Designing an antibody against a Virgibacillus repressor protein

A glycine in a loop just past the end of a helix is the most distinctive residue of this site: with no side chain, it leaves its backbone open to approach. The target is a repressor protein from Virgibacillus sp. SK37, possibly just one domain of it, and the binder is an antibody Fv. All structures and effects on binding here are computed judgments from a modelled interface, and none is measured.

Target: MRWMRLKRGFTLSQVADGLGISTNYVSQLERGERKVTDDLVVSFAKLYNIDEDILFWKSGKIPLGVRKLIVNDKSLQEALSKLYKSRQ

Starting design: VH: EVQLVESGGGVVQPGRSLRLSCAASGFTFSDYHMHWVRQAPGKGLEWVAVIISGFNLTYYADSVKGRFTISRDNSKSTLYLQMNNLRAEDTAVYYCARSRRFSENSDSDYPSGFDYWGQGTLVTVSS VL: QSVLTQPPSVSAAPGQKVTISCSGSSSNTGFFGVSWYQQLPGTAPKLLIYDNKKRPSGIPDRFSGSKSGTSATLGITGLQTGDEADYYCGTRESPLKWGVFGGGTKLTVL

A model of the two together, with the target as the first chain:
């Protein structure tokens, strides 16, 4: 997160303004002191103009579109469960 | 003195388009996030859209997403709202509003407040 | 129905005090800063309170704001006939939706 901001030449204050959150909150998210929410991942992806799905994966989260796909596809759910159990 | 003056309202038929303008003066326009907020006759306030200063980034209320486009021209200190495929429920007074600059010291992780508003322009969508 | 719930009306005599409530949820008022707006008849809204309790310059201290949990409150003391207006609470619904307002409260000074 911090690397993405610094690469683009943004201050904490500029990113905080762009996300509509406090500078302290941005700092806490960048240091890993607070867990990023789904909505903030989407906001950061838009702000930095990067692939939302990539940012979800890098944040330890399943992308929202992938979640929707899994929830709506029973064959996929079964395949994932089978795979998970085989790795136990 | 901060001033925001909306224009471009009028009476239009459903399905038509209209473009609103908001002329800003008395502050460095490019430094501020700008919003559209509407109020149907006899009803409450409804947030419509924001354009984020310093980024090419906009957000919309669900009720207008895909039909309305917020934009700005910093060289003219002017905010715009392009309204396409207008519906009767879009009938309202449309205000432009300025976000407060967020301070380093806030009681909330998400500081807020619209510190200046224009006087509004009326849009009537009627057969 | 508004996401933020306000009483439709309140009233009191000149010189008295009133409070106006704004009930939200943990995802809006319990999380984001709350603002209050005064709308006098036939005019644009005016910011009274931001970040739950702060007053902009030029707003008299008889206007106050507070928040407890998911409920925000606007307090007005020393009521004047010129305070007769609609009052709106406002906050954010999400990091992507930068505005949501209560349904408004009509204050009558009798």
């Amino acid at each position: 997160m911090r690397w993405m901001r610094l690469k683009r030449g943004f201050t904490l204050s500029q990113v905080a303004d762009g996300l509509g959150i406090s500078t302290n909150y941005v700092s806490q998210l960048e240091r890993g002191e607070r867990k990023v929410t789904d909505d903030l991942v989407v906001s950061f992806a838009k702000l930095y103009n990067i692939d939302e799905d990539i940012l979800f994966w890098k944040s330890g989260k399943i992308p929202l579109g992938v979640r929707k796909l899994i929830v709506n596809d029973k064959s996929l759910q079964e395949a994932l469960s089978k795979l998970y159990k085989s790795r136990q | 003195e901060v001033q925001l003056v909306e224009s471009g309202g009028g009476v239009v038929q459903p399905g038509r388009s209209l473009r609103l303008s908001c002329a800003a003066s008395g502050f460095t326009f490019s430094d501020y996030h700008m919003h559209w907020v509407r109020q149907a006759p006899g009803k409450g306030l409804e947030w419509v859209a924001v354009i984020i200063s310093g980024f090419n980034l906009t957000y919309y209320a669900d009720s207008v997403k895909g039909r309305f486009t917020i934009s700005r021209d910093n060289s003219k200190s002017t905010l715009y709202l392009q309204m396409n495929n207008l519906r009767a429920e879009d009938t309202a007074v449309y205000y432009c509003a300025r976000s407060r600059r967020f301070s380093e010291n806030s009681d909330s992780d998400y500081p807020s407040g619209f510190d200046y508003w224009g006087q509004g322009t009326l849009v009537t969508v009627s057969s | 129905q508004s996401v933020l719930t306000q009483p439709p009306s309140v009233s009191a005599a000149p010189g008295q005090k009133v409070t106006i409530s704004c009930s939200g949820s943990s995802s809006n008022t319990g999380f984001f800063g709350v603002s209050w707006y005064q709308q006098l008849p036939g005019t644009a809204p005016k910011l009274l309170i931001y970040d739950n309790k702060k007053r902009p310059s030029g707003i008299p201290d008889r206007f106050s704001g507070s928040k407890s949990g998911t409920s925000a409150t606007l307090g007005i003391t020393g009521l004047q006939t010129g305070d007769e207006a609609d009052y709106y609470c406002g906050t954010r619904e999400s990091p992507l939706k930068w505005g949501v307002f209560g349904g408004g409260t009509k204050l009558t000074v009798l």

The glycine is Gly20, followed in its loop by Ile21 and Ser22. Binder residues carry the prefix H: for the heavy chain or L: for the light chain, while target residues have none. Numbering runs sequentially along each chain, without an antibody scheme. The starting design has no reliably modelled position on the target. Each mutant is made from the best design so far and compared with it.

1. The first mutant combines H:D109E in CDR-H3 with L:S94H in CDR-L3, and predicted affinity is lower. One replacement lengthens an acidic side chain, and the other swaps a small hydroxyl for a ring. Neither parent nor mutant settles convincingly on the target, so contacts cannot explain the difference. The starting design stays.

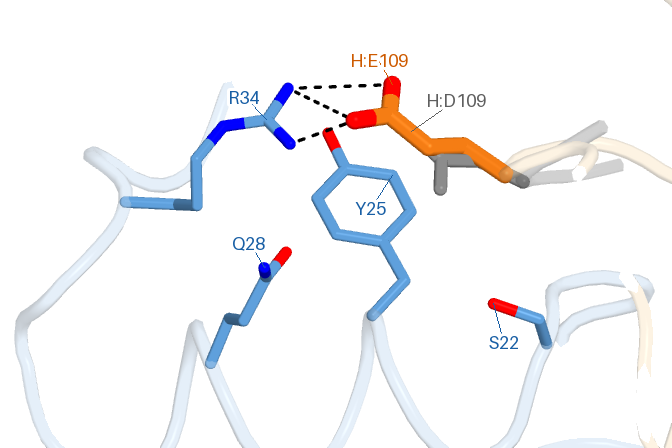
H:D109E is shown with target Ser22, Tyr25, Gln28 and Arg34, with the old side chain gray, the new one orange and target residues blue. In every panel, a dashed line is a polar contact in that particular model; the discussion ignores those that don't recur across predictions.

2. With L:P95L in CDR-L3, predicted affinity is higher. The proline version has no dependable placement, whereas L:Leu95 rests against Asp39, Leu40 and Ser43 on a target helix. Leucine offers a longer nonpolar side chain and frees the backbone from the proline ring, and either change could help the loop settle. This becomes the best design so far.

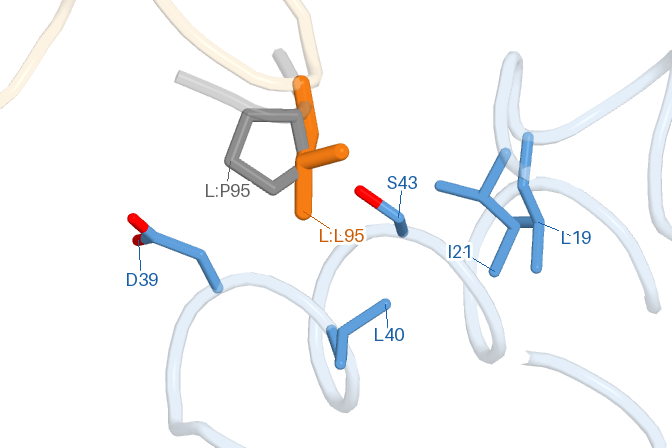
L:P95L is shown with target Leu19, Ile21, Asp39, Leu40 and Ser43.

3. Pairing H:G54F in CDR-H2 with H:P111V in CDR-H3 gives much higher predicted affinity. H:Gly54 makes no consistent contact, but the new phenylalanine meets Phe10 and Gln14. H:Pro111 touches Ile21; the valine instead lies against Gly20 and forms a hydrogen bond with it, backbone to backbone. Valine has the backbone NH that proline lacks, which may allow this pairing.

Elsewhere, H:Ser53 gains a hydrogen bond to Asp17 and H:Asp109 gains one to Ser22. H:Phe102 shifts from Gly20 to Ser22, while L:Arg92 and L:Trp98 give up close packing with Gly20 and Gly18, respectively. The credit cannot be divided here, and both replacements are carried forward.

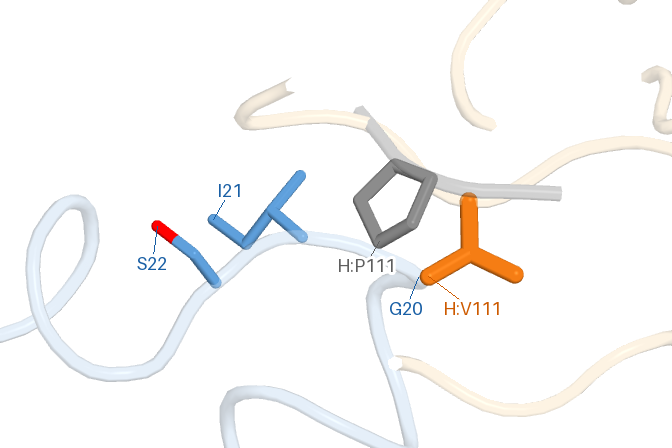
H:P111V is shown with target Gly20, Ile21 and Ser22.

4. Predicted affinity is much lower when H:D109L accompanies L:W98Y. In the parent, H:Asp109 makes backbone and side-chain hydrogen bonds with Ser22, touches Tyr25 and forms a salt bridge with Arg34, while L:Trp98 covers Leu19 and Gly20. The mutant can no longer be placed with confidence. Leucine cannot make the salt bridge and tyrosine has a smaller ring system than tryptophan, so either could be responsible. Neither is kept.

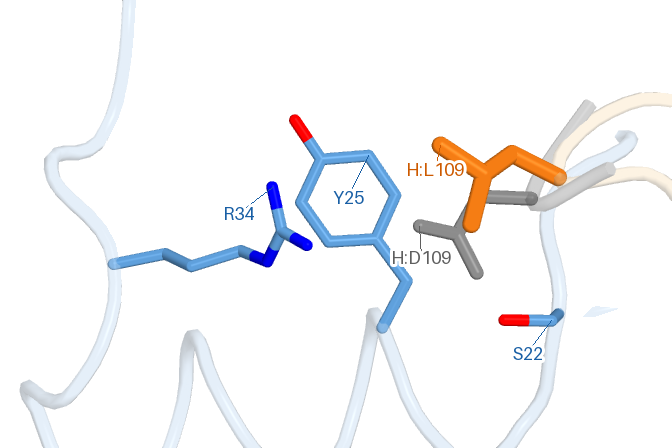
H:D109L is shown with target Ser22, Tyr25 and Arg34.

5. The next mutant carries H:D107E and the reversion H:V111P, and its predicted affinity is lower. Position H:107 has no lasting contact with either acid. Proline returns to Ile21, and the backbone bond to Gly20 disappears. So do the contacts of H:Ile52 with Gly18, H:Ser53 with Asp17 and H:Phe102 with Ser22, although H:Ser103 reaches Ser13 and Thr23, and L:Trp98 regains Gly18. The proline is the likelier cause, but it is not tested alone. The parent stands.

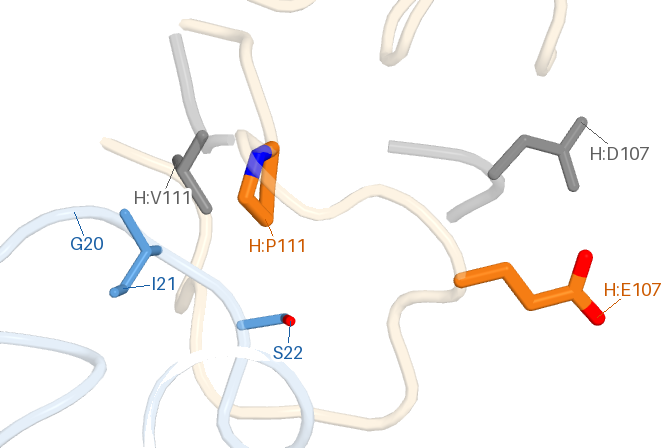
H:V111P and H:D107E are shown with target Gly20, Ile21 and Ser22.

6. For L:L96Q in CDR-L3, predicted affinity is higher. Leucine leans on Val42, Ser43 and Lys46. Glutamine keeps the Val42 contact and adds hydrogen bonds to Ser43 and to both the backbone and side chain of Asp39. An amide can donate and accept hydrogen bonds, which probably suits this partly polar helix face better than hydrocarbon alone. The replacement joins the best design so far.

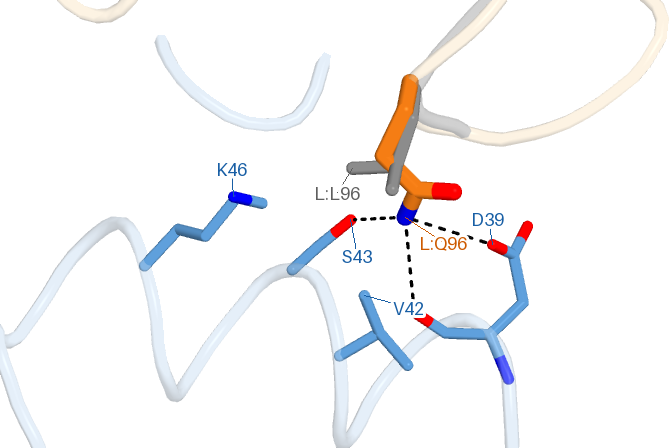
L:L96Q is shown with target Asp39, Val42, Ser43 and Lys46.

7. At the same position, L:Q96Y leaves predicted affinity lower. Tyrosine still touches Val42 but makes none of the glutamine's hydrogen bonds. Neighboring L:Leu95 also loses a backbone hydrogen bond with Asp39, while H:Phe55 picks up Val15. Having a polar group is apparently not enough, since a hydroxyl on a rigid ring may be unable to reach the partners of a flexible amide. Glutamine stays.

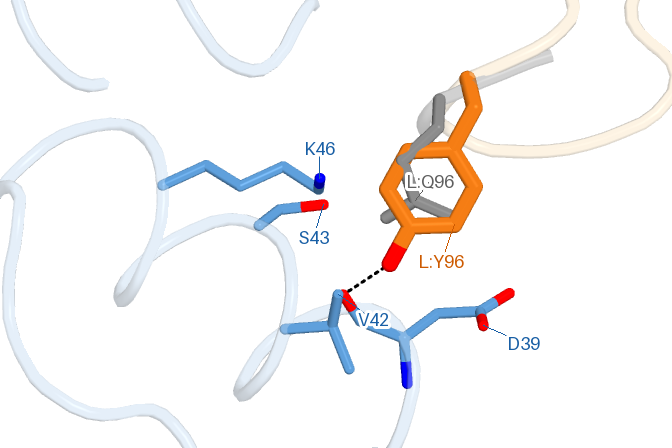
L:Q96Y is shown with target Asp39, Val42, Ser43 and Lys46.

8. Two CDR-L3 replacements, L:R92Q and L:L95W, together bring much lower predicted affinity. Beforehand, L:Arg92 donates hydrogen bonds to the backbone of Leu19 and Gly20, and L:Leu95 fits against Asp39, Leu40 and Ser43. Afterward, no trustworthy binding arrangement emerges. Glutamine may be too short to replace arginine, or tryptophan too bulky for the leucine's space. Both are discarded.

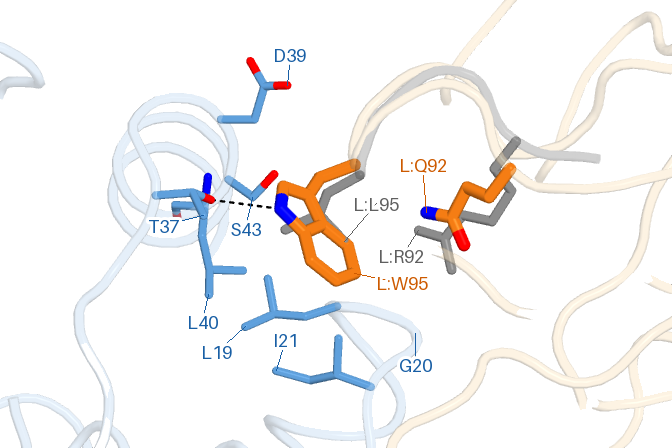
L:L95W and L:R92Q are shown with target Leu19, Gly20, Ile21, Thr37, Asp39, Leu40 and Ser43.

9. H:S53W in CDR-H2 makes predicted affinity much lower. The serine hydroxyl forms a hydrogen bond with Asp17, whereas tryptophan only grazes that residue, and adjacent H:Ile52 loses Gly18. A large ring in place of a small donor probably both removes the bond and unsettles the loop. Serine is retained.

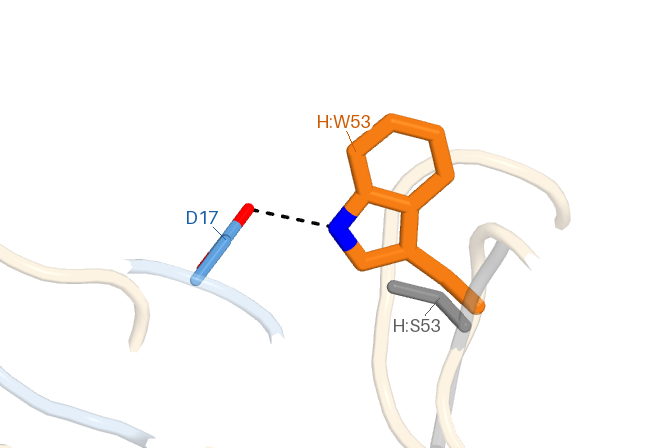
H:S53W is shown with target Asp17.

10. With H:L57V in CDR-H2 and H:Y110F in CDR-H3, predicted affinity is higher. Valine keeps the leucine's contacts with Lys46 and Leu47. Phenylalanine keeps the tyrosine's contacts with Ile21 and Tyr25, but gives up the hydrogen bond to Tyr25. Meanwhile H:Phe55 gains Val15 and H:Phe102 gains Ile21. Trimming these side chains may let their neighbors sit closer, though neither replacement is isolated. Both are carried forward.

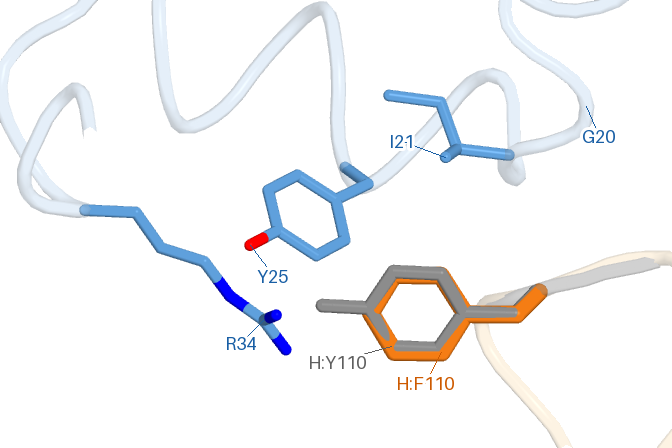
H:Y110F is shown with target Gly20, Ile21, Tyr25 and Arg34.

11. Predicted affinity is essentially unchanged by H:Y59W in CDR-H2. Tyrosine lies along Lys46, and the larger tryptophan extends to Val42 and Ser43 as well. Either ring can cover the hydrocarbon part of a lysine, but the wider contact brings no evident benefit. The best design so far keeps tyrosine.

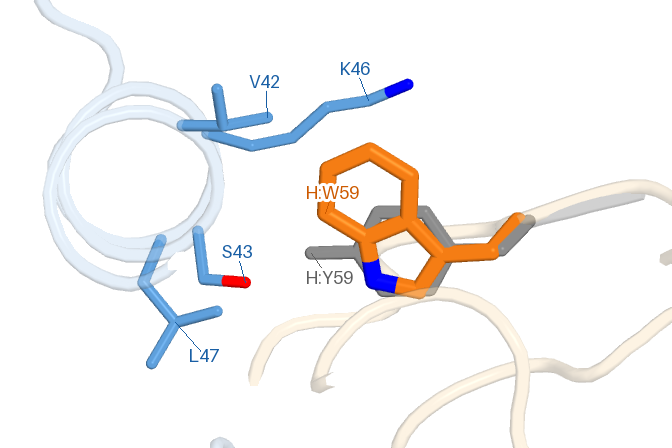
H:Y59W is shown with target Val42, Ser43, Lys46 and Leu47.

12. This mutant introduces isoleucine in both chains, H:F55I and L:L95I, and predicted affinity is much lower. H:Phe55 spans Phe10, Gln14, Val15, Gly18 and Leu47, of which isoleucine retains only Phe10 and Leu47. L:Ile95 keeps Asp39 and Leu40 but loses Ser43 and the backbone bond with Asp39.

H:Ile52 also leaves Gly18, H:Val57 leaves Leu47 and L:Gln96 loses a bond to Asp39, although H:Thr58 gains a backbone hydrogen bond with Lys46. All the exchanged residues are hydrophobic, so shape seems to matter at one or both positions. Neither replacement is adopted.

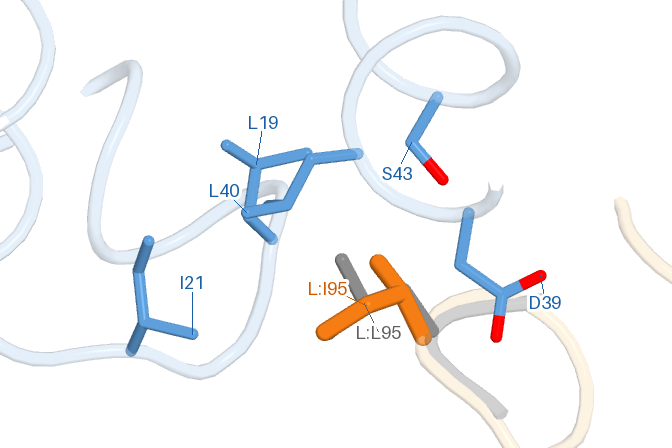
L:L95I is shown with target Leu19, Ile21, Asp39, Leu40 and Ser43.

13. Combining H:Y59R with the reversion H:F110Y yields much lower predicted affinity. Arginine still touches Lys46, but puts a positive charge beside another. Tyrosine keeps Ile21 and Tyr25 and restores the hydrogen bond to Tyr25, while H:Phe102 loses Ile21. Charge repulsion is a plausible cause, though the returning hydroxyl may contribute. The best design so far is unchanged.

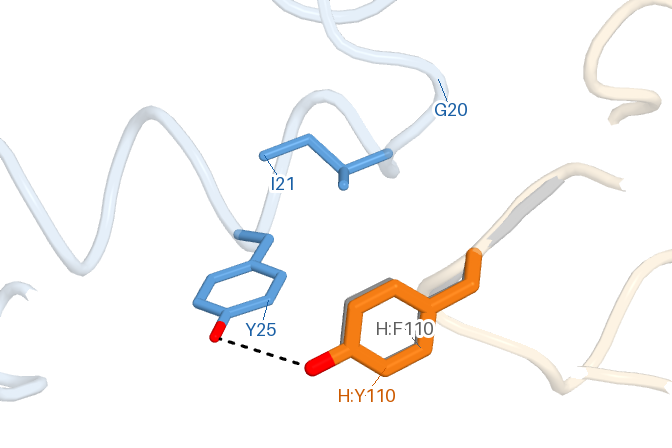
H:F110Y is shown with target Gly20, Ile21 and Tyr25.

14. When H:F55G removes a side chain from CDR-H2, predicted affinity is much lower. Glycine keeps no steady hold on the patch of Phe10, Gln14, Val15, Gly18 and Leu47. H:Phe54 reaches Leu47 and H:Thr58 makes a backbone bond with Lys46, but H:Phe102 loses Ile21. This lone replacement suggests that the ring is a major anchor whose loss its neighbors cannot cover. Phenylalanine remains.

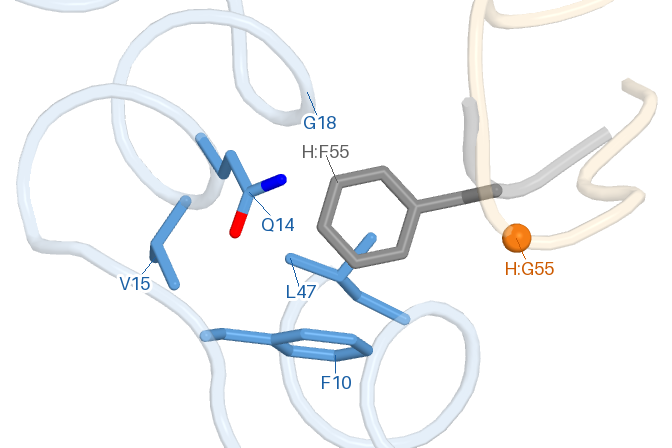
H:F55G is shown with target Phe10, Gln14, Val15, Gly18 and Leu47.

15. The CDR-H3 replacement H:R101L results in lower predicted affinity. Arginine forms a salt bridge with Asp17, while leucine finds no regular partner. H:His33 loses its packing against Asp17 and H:Ser53 loses its hydrogen bond to it, so the positive charge may organize a whole polar cluster. Arginine is kept.

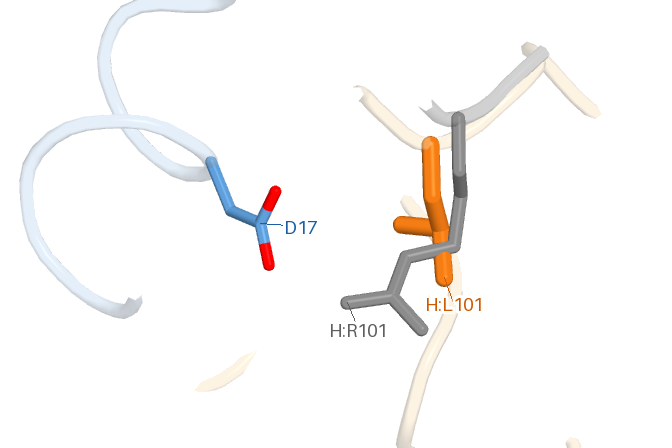
H:R101L is shown with target Asp17.

16. For H:H33T in CDR-H1 together with H:D109I, predicted affinity is much lower. Histidine rests against Asp17 and forms a hydrogen bond with its backbone; the shorter threonine hardly reaches it, and H:Ser53 loses its bond too. Isoleucine preserves the backbone pairing with Ser22 and the Tyr25 contact, but lacks the aspartate's side-chain bond to Ser22 and salt bridge with Arg34. Either disruption could explain the drop, and neither replacement is kept.

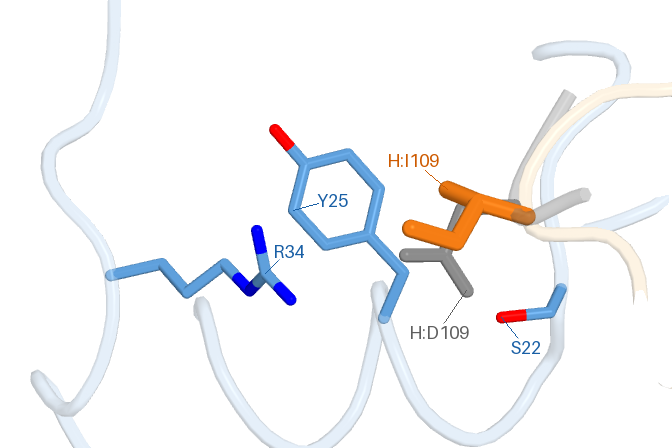
H:D109I is shown with target Ser22, Tyr25 and Arg34.

The best design overall is mutant 10, which carries H:G54F, H:L57V, H:Y110F, H:P111V, L:P95L and L:L96Q. Its interface is modelled with confidence, and its predicted affinity is much higher than that of the starting design.

Final design: VH: EVQLVESGGGVVQPGRSLRLSCAASGFTFSDYHMHWVRQAPGKGLEWVAVIISFFNVTYYADSVKGRFTISRDNSKSTLYLQMNNLRAEDTAVYYCARSRRFSENSDSDFVSGFDYWGQGTLVTVSS VL: QSVLTQPPSVSAAPGQKVTISCSGSSSNTGFFGVSWYQQLPGTAPKLLIYDNKKRPSGIPDRFSGSKSGTSATLGITGLQTGDEADYYCGTRESLQKWGVFGGGTKLTVL

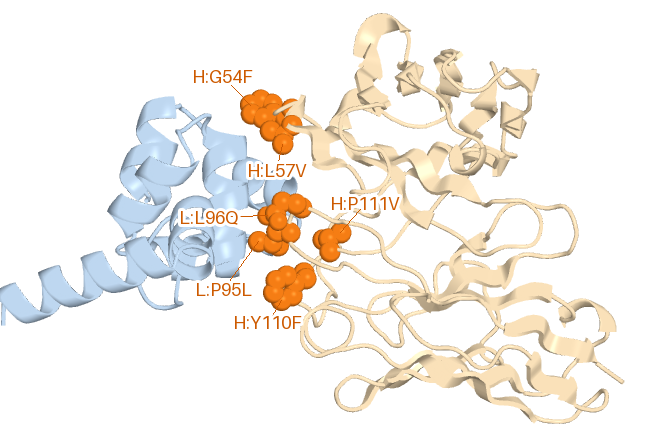
The whole final complex is shown with the target pale blue, the binder pale orange and side chains that differ from the start as orange spheres.

What does this target want? Over the patch around Phe10, Val15 and Leu47, the predictions favor aromatic and nonpolar cover: above all H:Phe55, flanked by H:Phe54 and H:Val57. Beside Lys46, either tyrosine or tryptophan serves at H:59. At Asp17, they favor the positive charge of H:Arg101 and the small hydroxyl of H:Ser53, supported by H:His33. The helix bearing Asp39 and Ser43 suits leucine at L:95 next to a flexible amide at L:96.

Around Gly20, the favored design pairs with the target backbone through H:Val111, H:Asp109 and L:Arg92. H:Asp109 also supplies an acid for Arg34, while H:Phe102, H:Phe110 and L:Trp98 cover the surface from Leu19 to Tyr25. The evidence along this stretch comes from paired replacements, so individual preferences are less certain.

The predictions argue most directly against removing the ring at H:55 or the charge at H:101, and against tryptophan at H:53, proline at L:95 or tyrosine at L:96. More tentatively, they disfavor proline at H:111, a nonpolar side chain at H:109, a positive charge at H:59, and tryptophan or isoleucine at L:95.